The target is trafficking protein particle complex subunit 5 from Dictyostelium discoideum, part of the TRAPP vesicle-trafficking complex. Its site is a largely hydrophobic helical surface, bordered by charged residues and a loop.

Target sequence: MSKAPVNIVDRPLSKGKGEINISSFAFLFSEMIQYCQDRIKAGHELEKKLSDMGYSIGPRLLELLCVREKNSKRETKLLGILSFIHTTVWKSLFGKPADSLEKSTEADDEYMISDNNMVVNKFISLPKHLSSLNCAAFVAGIIEGILCSAEFPARVTAHNVAVEGKRFPKTVILIKFNPEVIERNA

The starting design, an 88-residue helical minibinder: SRLEMLVNEARAIVADAKAAVNSFPDGTDDMKRTVNGLERKLNDAYDALPTEAPAKIFDKRWGLMPDILVHLVEVQQMQKAYRARMNN

Predicted starting complex, target first:
Amino acid sequence: MSKAPVNIVDRPLSKGKGEINISSFAFLFSEMIQYCQDRIKAGHELEKKLSDMGYSIGPRLLELLCVREKNSKRETKLLGILSFIHTTVWKSLFGKPADSLEKSTEADDEYMISDNNMVVNKFISLPKHLSSLNCAAFVAGIIEGILCSAEFPARVTAHNVAVEGKRFPKTVILIKFNPEVIERNA
Amino acid sequence: SRLEMLVNEARAIVADAKAAVNSFPDGTDDMKRTVNGLERKLNDAYDALPTEAPAKIFDKRWGLMPDILVHLVEVQQMQKAYRARMNN
Repeated sequence: MSKAPVNIVDRPLSKGKGEINISSFAFLFSEMIQYCQDRIKAGHELEKKLSDMGYSIGPRLLELLCVREKNSKRETKLLGILSFIHTTVWKSLFGKPADSLEKSTEADDEYMISDNNMVVNKFISLPKHLSSLNCAAFVAGIIEGILCSAEFPARVTAHNVAVEGKRFPKTVILIKFNPEVIERNA
Repeated sequence: SRLEMLVNEARAIVADAKAAVNSFPDGTDDMKRTVNGLERKLNDAYDALPTEAPAKIFDKRWGLMPDILVHLVEVQQMQKAYRARMNN
């Protein structure tokens, strides 16, 4: 070791196989869909199953990815957890931040995270008979699990929205916080 | 199965990292602990995968998927820490 130490700069990790990326996640997600589809006959039941699985994953991702924050202003803390999801969680799962984080103009307790080309709609081929399945329910479940575990209880749903001039719909993750979260943050 | 292939791919990534980190000079024990711990978790996940595919083991595969996803994210975090140390 000390006589001729290996220069770690000259020994990079294997390129081309050195990252867990969207392809690795897509394989796992595809496997999950196959198992669900064999046991679930209706698409809404499959979406609930995916959401429930995502919900169980969320708290674990929060612990793994979060640097614990100090107490701060309540409004800043709410926007902090949303920004963490928009950027840090999204990068970990999908390789990039979400395309937008917006507050609803119609409801003071609603926020939206949007993704124009979500991997569950683009990189995973579903059988034709499941083409109407909203696989983003899994992602909504993860986000709900993160939020509830972080003491920001919310209901989270996923919606596909047609975009003028685009072949693929935008996915909008709608986050509706419980009233106590909004009151605490006011 | 695709799940087995995915876990093996992650194990290969960690094995490469282990070989590199084990040659590091002193002062990198936290990286060594991280890589060794993750190797153990992935080996445990691989050993837990059923080698047979009868219907009676379907629920076991379903139950392992959340753990495997979390382990894959942990591999990402290990790779990120490795690259950050190499750039500093």

Every structure and every effect on binding here is computed, not measured. Each candidate is built on, and compared with, the best design so far, called the baseline.

## Candidate 1

Problem: Binder L6, on helix 1, touches target S24 and L28; binder E74, on helix 3, touches target L64. Is L6Q+E74R a gain, a loss or a wash?

Solution: A predicted gain, and the new baseline. The binder shifts, Q6 meets target E31, and R74 still touches target L64. Glutamine may suit its polar neighbour, but either substitution could be responsible.

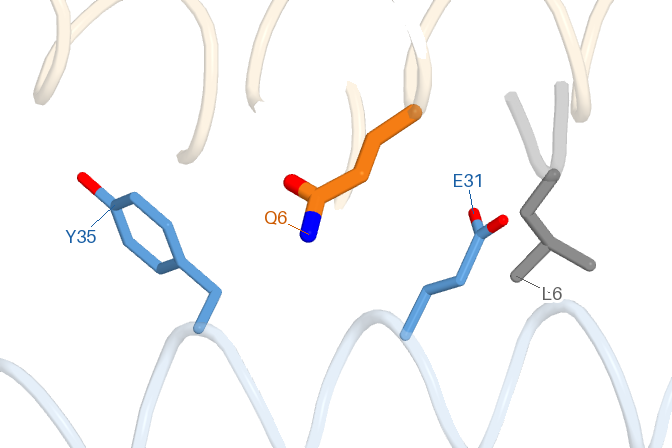
L6Q near target E31 and Y35 (blue), with the old side chain (gray) overlaid on the new pose and its replacement (orange). Only one of the repeated predictions is pictured each time, with dashes for its possible hydrogen bonds; only those that persist from model to model count as bonds in the text.

## Candidate 2

Problem: Binder R2 grazes target Q34 and Y35, and binder A10 touches target L28. Does R2Y+A10Y bring stronger binding?

Solution: No; predicted binding about matches the baseline, which stays. Y2 rests on target Y35 and hydrogen-bonds to E31's backbone, while Y10 covers target L28 and M32. Contacts lost elsewhere may offset these.

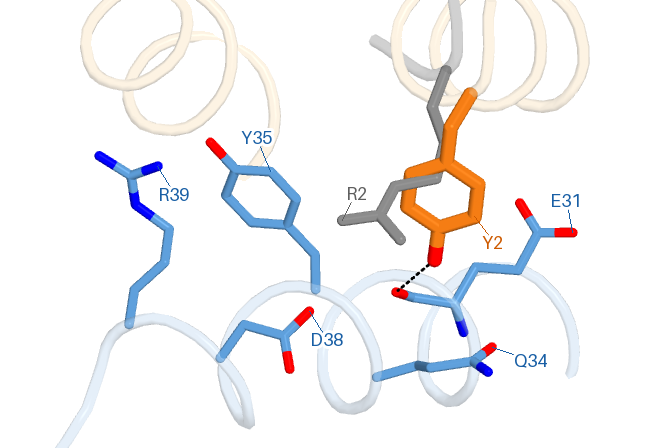
R2Y beside target E31, Q34 and Y35.

## Candidate 3

Problem: On binder helix 1, R2 skims target Q34 and Y35, while R11 has no lasting contact. How would R2V+R11F change engagement?

Solution: Predicted engagement weakens sharply, so both are dropped. V2 touches target Y35, and F11 reaches target V6 and V9. Binder Q79 loses its hydrogen bond to target G18, though the contacts hardly explain so large a fall.

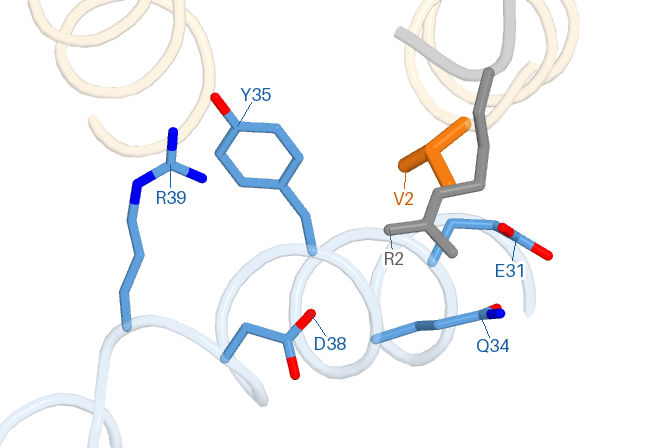
R2V beside target Q34, Y35 and D38.

## Candidate 4

Problem: Binder N8 brushes target V6 and I8. On helix 3, R61 touches target M32, and V73 touches target L61 and L64. Is N8D+R61L+V73I a gain, a loss or a wash?

Solution: A computed gain; all three carry forward. D8 has no steady partner, while binder L61 and I73 keep their predecessors' contacts. Leucine and the larger isoleucine plausibly suit these hydrophobic neighbours better, though neither is tested alone.

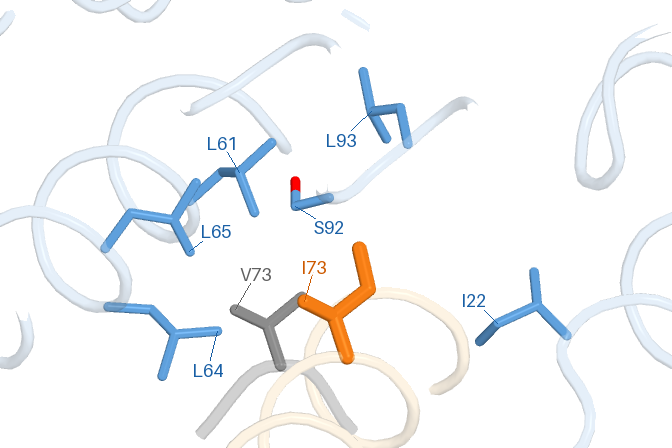
V73I among target L61, L64 and L93.

## Candidate 5

Problem: Binder E9 lies against target L28; T34, on binder helix 2, has no regular contact. Does E9A+T34I bind more strongly than the baseline?

Solution: Yes, stronger binding is predicted, and both are kept. A9 only grazes target L28, and I34 remains off the interface. Removing a charge beside leucine may help, as might an effect of I34 within the binder.

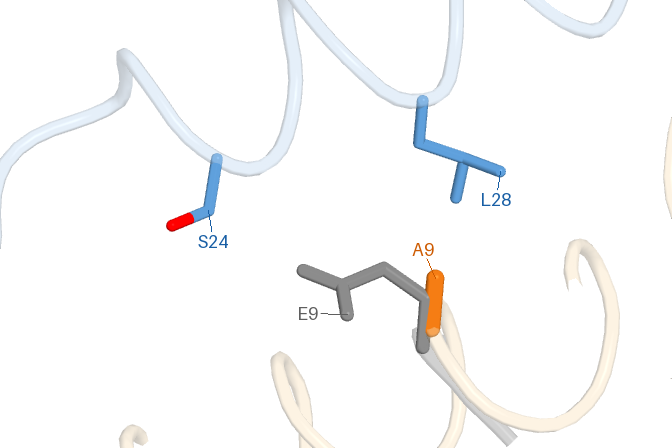
E9A near target S24 and L28.

## Candidate 6

Problem: Binder loop residue F24 touches target L13, and P66, on helix 3, touches target M53 and I57. How would F24M+P66E change engagement?

Solution: Modelled engagement is about unchanged, so the baseline stands. E66 hydrogen-bonds to target S56, touches I57 and forms a salt bridge with R60. M24 lets go of target L13, perhaps cancelling any benefit.

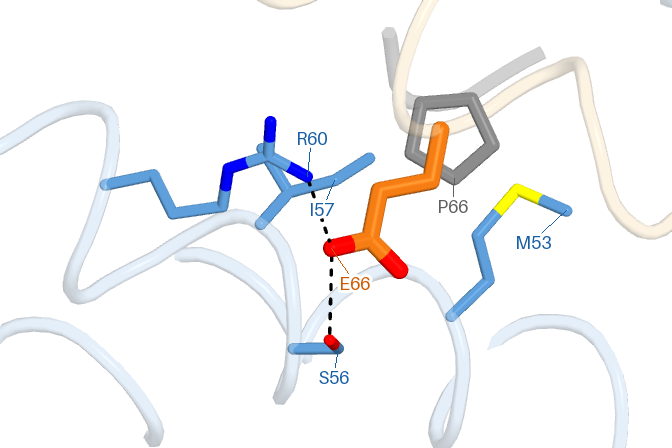
P66E among target M53, S56, I57 and R60.

## Candidate 7

Problem: On binder helix 3, H71 and M86 just reach target R60 and V9, respectively. H71F+M86Q: gain, loss or wash?

Solution: A predicted wash, and neither is kept. Neither new side chain holds a target contact, which suggests these positions are peripheral.

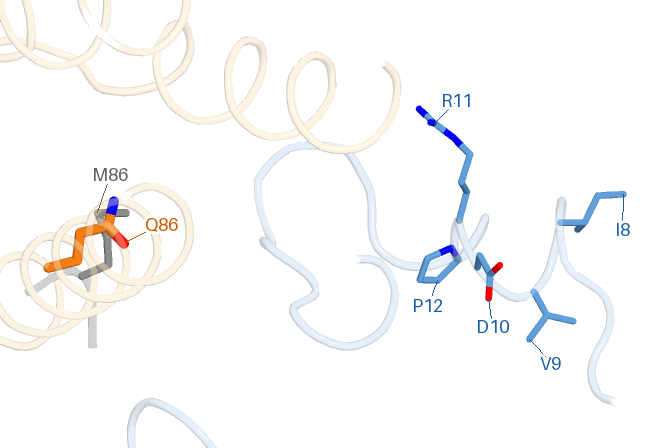
M86Q near target V9, R11 and P12.

## Candidate 8

Problem: Binder G37 and A45, on helix 2, have no stable target partners. Does G37D+A45L strengthen binding?

Solution: Yes, slightly, in the prediction, and both join the baseline. Neither engages the target, although binder W62 picks up target I33. Replacing a flexible glycine may steady the helix; direct contacts offer no explanation.

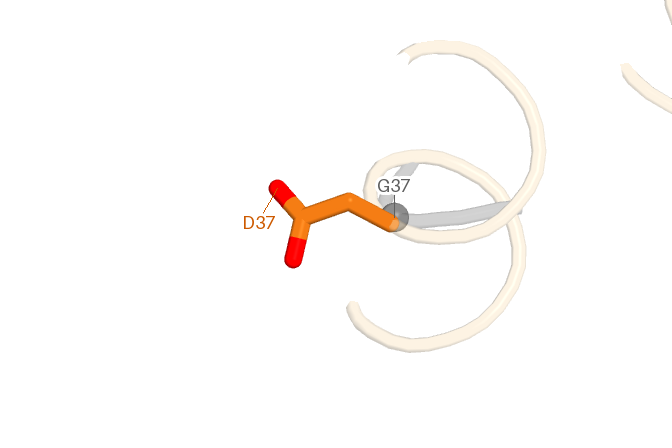
G37D, with no target residue close enough to show.

## Candidate 9

Problem: Binder Q6 now touches target L28, M32 and Y35, while binder Y46 is off the interface. Binder Q76 touches target I20 and I22, hydrogen-bonding to I20's backbone. How would Q6L+Y46E+Q76R change engagement?

Solution: Predicted engagement stays level, and the baseline remains. L6 adds target E31, and E46 finds no partner. R76 adds target E19 and bonds to the backbone of target S92 instead, possibly an even trade.

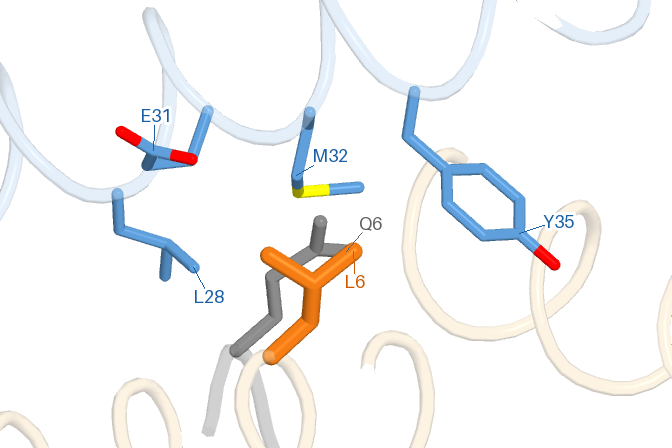
Q6L against target L28, E31, M32 and Y35.

## Candidate 10

Problem: Binder Q6 lies on target L28, M32 and Y35, and binder R74 on target L64. Is restoring the starting residues, Q6L+R74E, a gain, a loss or a wash?

Solution: Probably a loss in predicted binding, so it is set aside. Both positions keep their partners, and L6 adds target E31. Since candidate 9 tolerates Q6L, suspicion falls on the charge reversal, without proof.

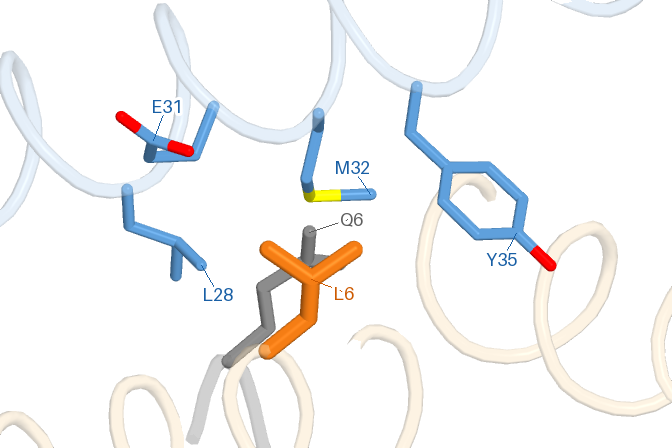
Q6L beside target L28, E31, M32 and Y35.

## Candidate 11

Problem: Binder R2 touches target Y35 and forms a salt bridge with D38. Binder W62, on helix 3, nestles among target F29, M32, I33, K49, L50 and M53. Does R2E+W62M bring stronger binding?

Solution: No, predicted binding weakens, and the baseline holds. E2 loses the salt bridge, and M62 retains only target F29, M32 and M53. Methionine likely underfills the space tryptophan occupies, though E2 may contribute.

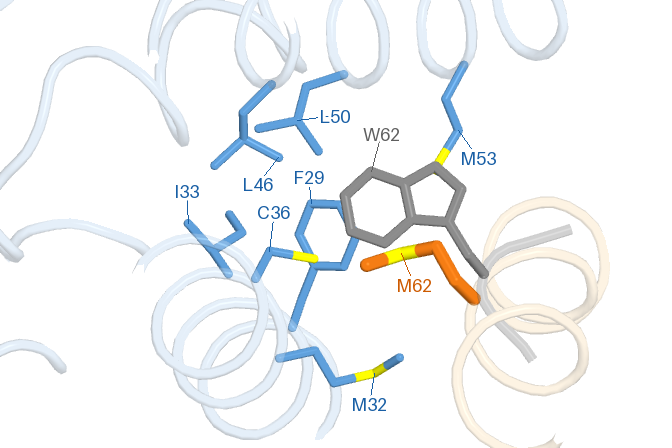
W62M among target F29, M32, I33, L50 and M53.

## Candidate 12

Problem: Binder R2 pairs with target D38. Binder L72 and Q76 both touch target I20 and I22, with L72 also reaching target F25. How would R2E+L72H+Q76M change engagement?

Solution: Computed engagement hardly moves, so none is adopted. E2 forms a salt bridge with target R39, H72 hydrogen-bonds to the backbone of target N21, and M76 touches target I20 and N21. New polar contacts may balance lost hydrophobic ones.

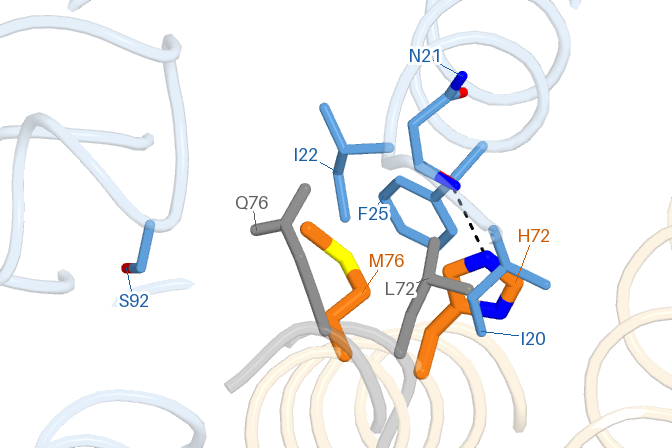
L72H+Q76M near target I20, N21, I22 and F25.

## Candidate 13

Problem: On binder helix 3, M65 sits among target F25, L28, F29, M32 and M53, and I73 meets target L61 and L64. M65W+I73Y: gain, loss or wash?

Solution: A large predicted loss, and both are discarded. The binder shifts, W65 loses target F29, and Y73 leaves its partners for target L93. One or both rings are probably too bulky for this close-fitting surface.

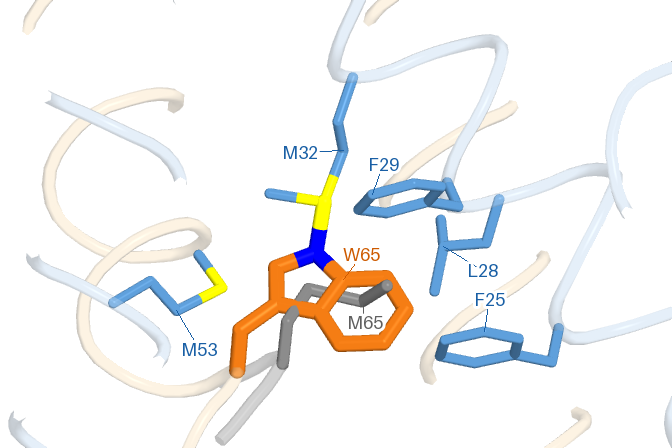
M65W among target F25, L28, F29, M32 and M53.

## Candidate 14

Problem: Binder Q6 contacts target L28, M32 and Y35, while binder R11 lacks a steady partner. Does Q6L+R11K bind more strongly than the baseline?

Solution: No; expected binding is about equal, and the baseline stays. L6 again adds target E31, and K11 remains off the interface. Position 6 appears to accept either glutamine or leucine.

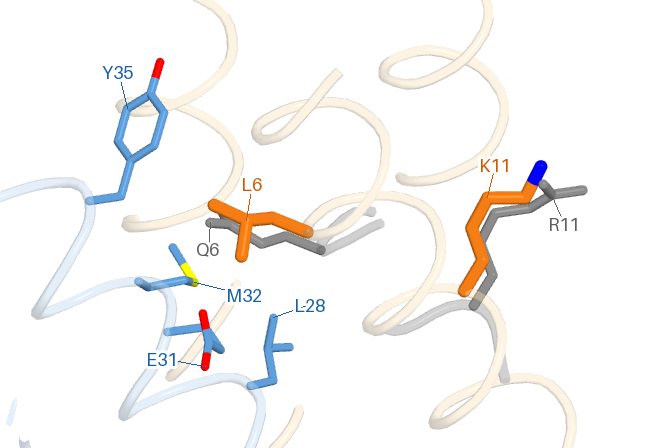
Q6L+R11K, shown with target L28, E31, M32 and Y35.

## The resulting design

The best design is candidate 8, predicted to bind far better than the start. It carries L6Q+N8D+E9A+T34I+G37D+A45L+R61L+V73I+E74R.

Final sequence: SRLEMQVDAARAIVADAKAAVNSFPDGTDDMKRIVNDLERKLNDLYDALPTEAPAKIFDKLWGLMPDILVHLIRVQQMQKAYRARMNN

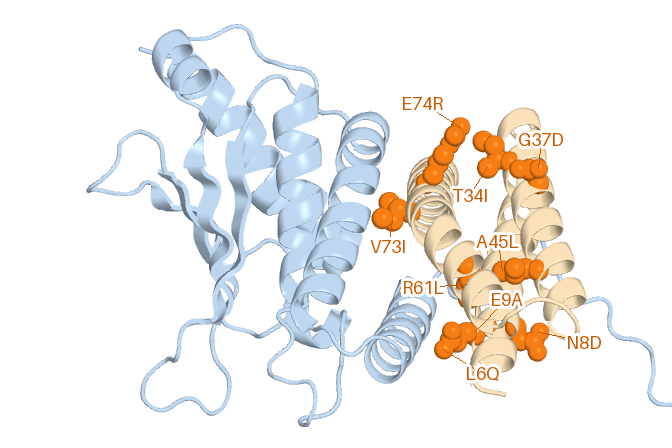
The final complex, with the target pale blue, the binder pale orange and the substituted side chains as orange spheres.

What does this target want? The predictions favor a hydrophobic face on binder helix 3: a large aromatic at 62, flexible methionine at 65, and aliphatic residues at 61 and 73. Together these cover target F25, F29, M32, M53, L61 and L64. Helix 1 adds glutamine or leucine at 6, a small residue at 9 and isoleucine at 13, all near target L28.

Around that core, the favored design is polar. Binder R2 and D67 pair with target D38 and R60, respectively, and binder Q76 and Q79 hydrogen-bond to the target loop's backbone, although positions 2 and 76 tolerate alternatives. Arginine is probably preferable to glutamate at 74.

The predictions disfavor enlarging binder positions 65 and 73 together into aromatics, shrinking W62 while reversing the charge at 2, and combining valine at 2 with phenylalanine at 11. Extra polar contacts bring no predicted advantage in the candidates that give up existing packing alongside them.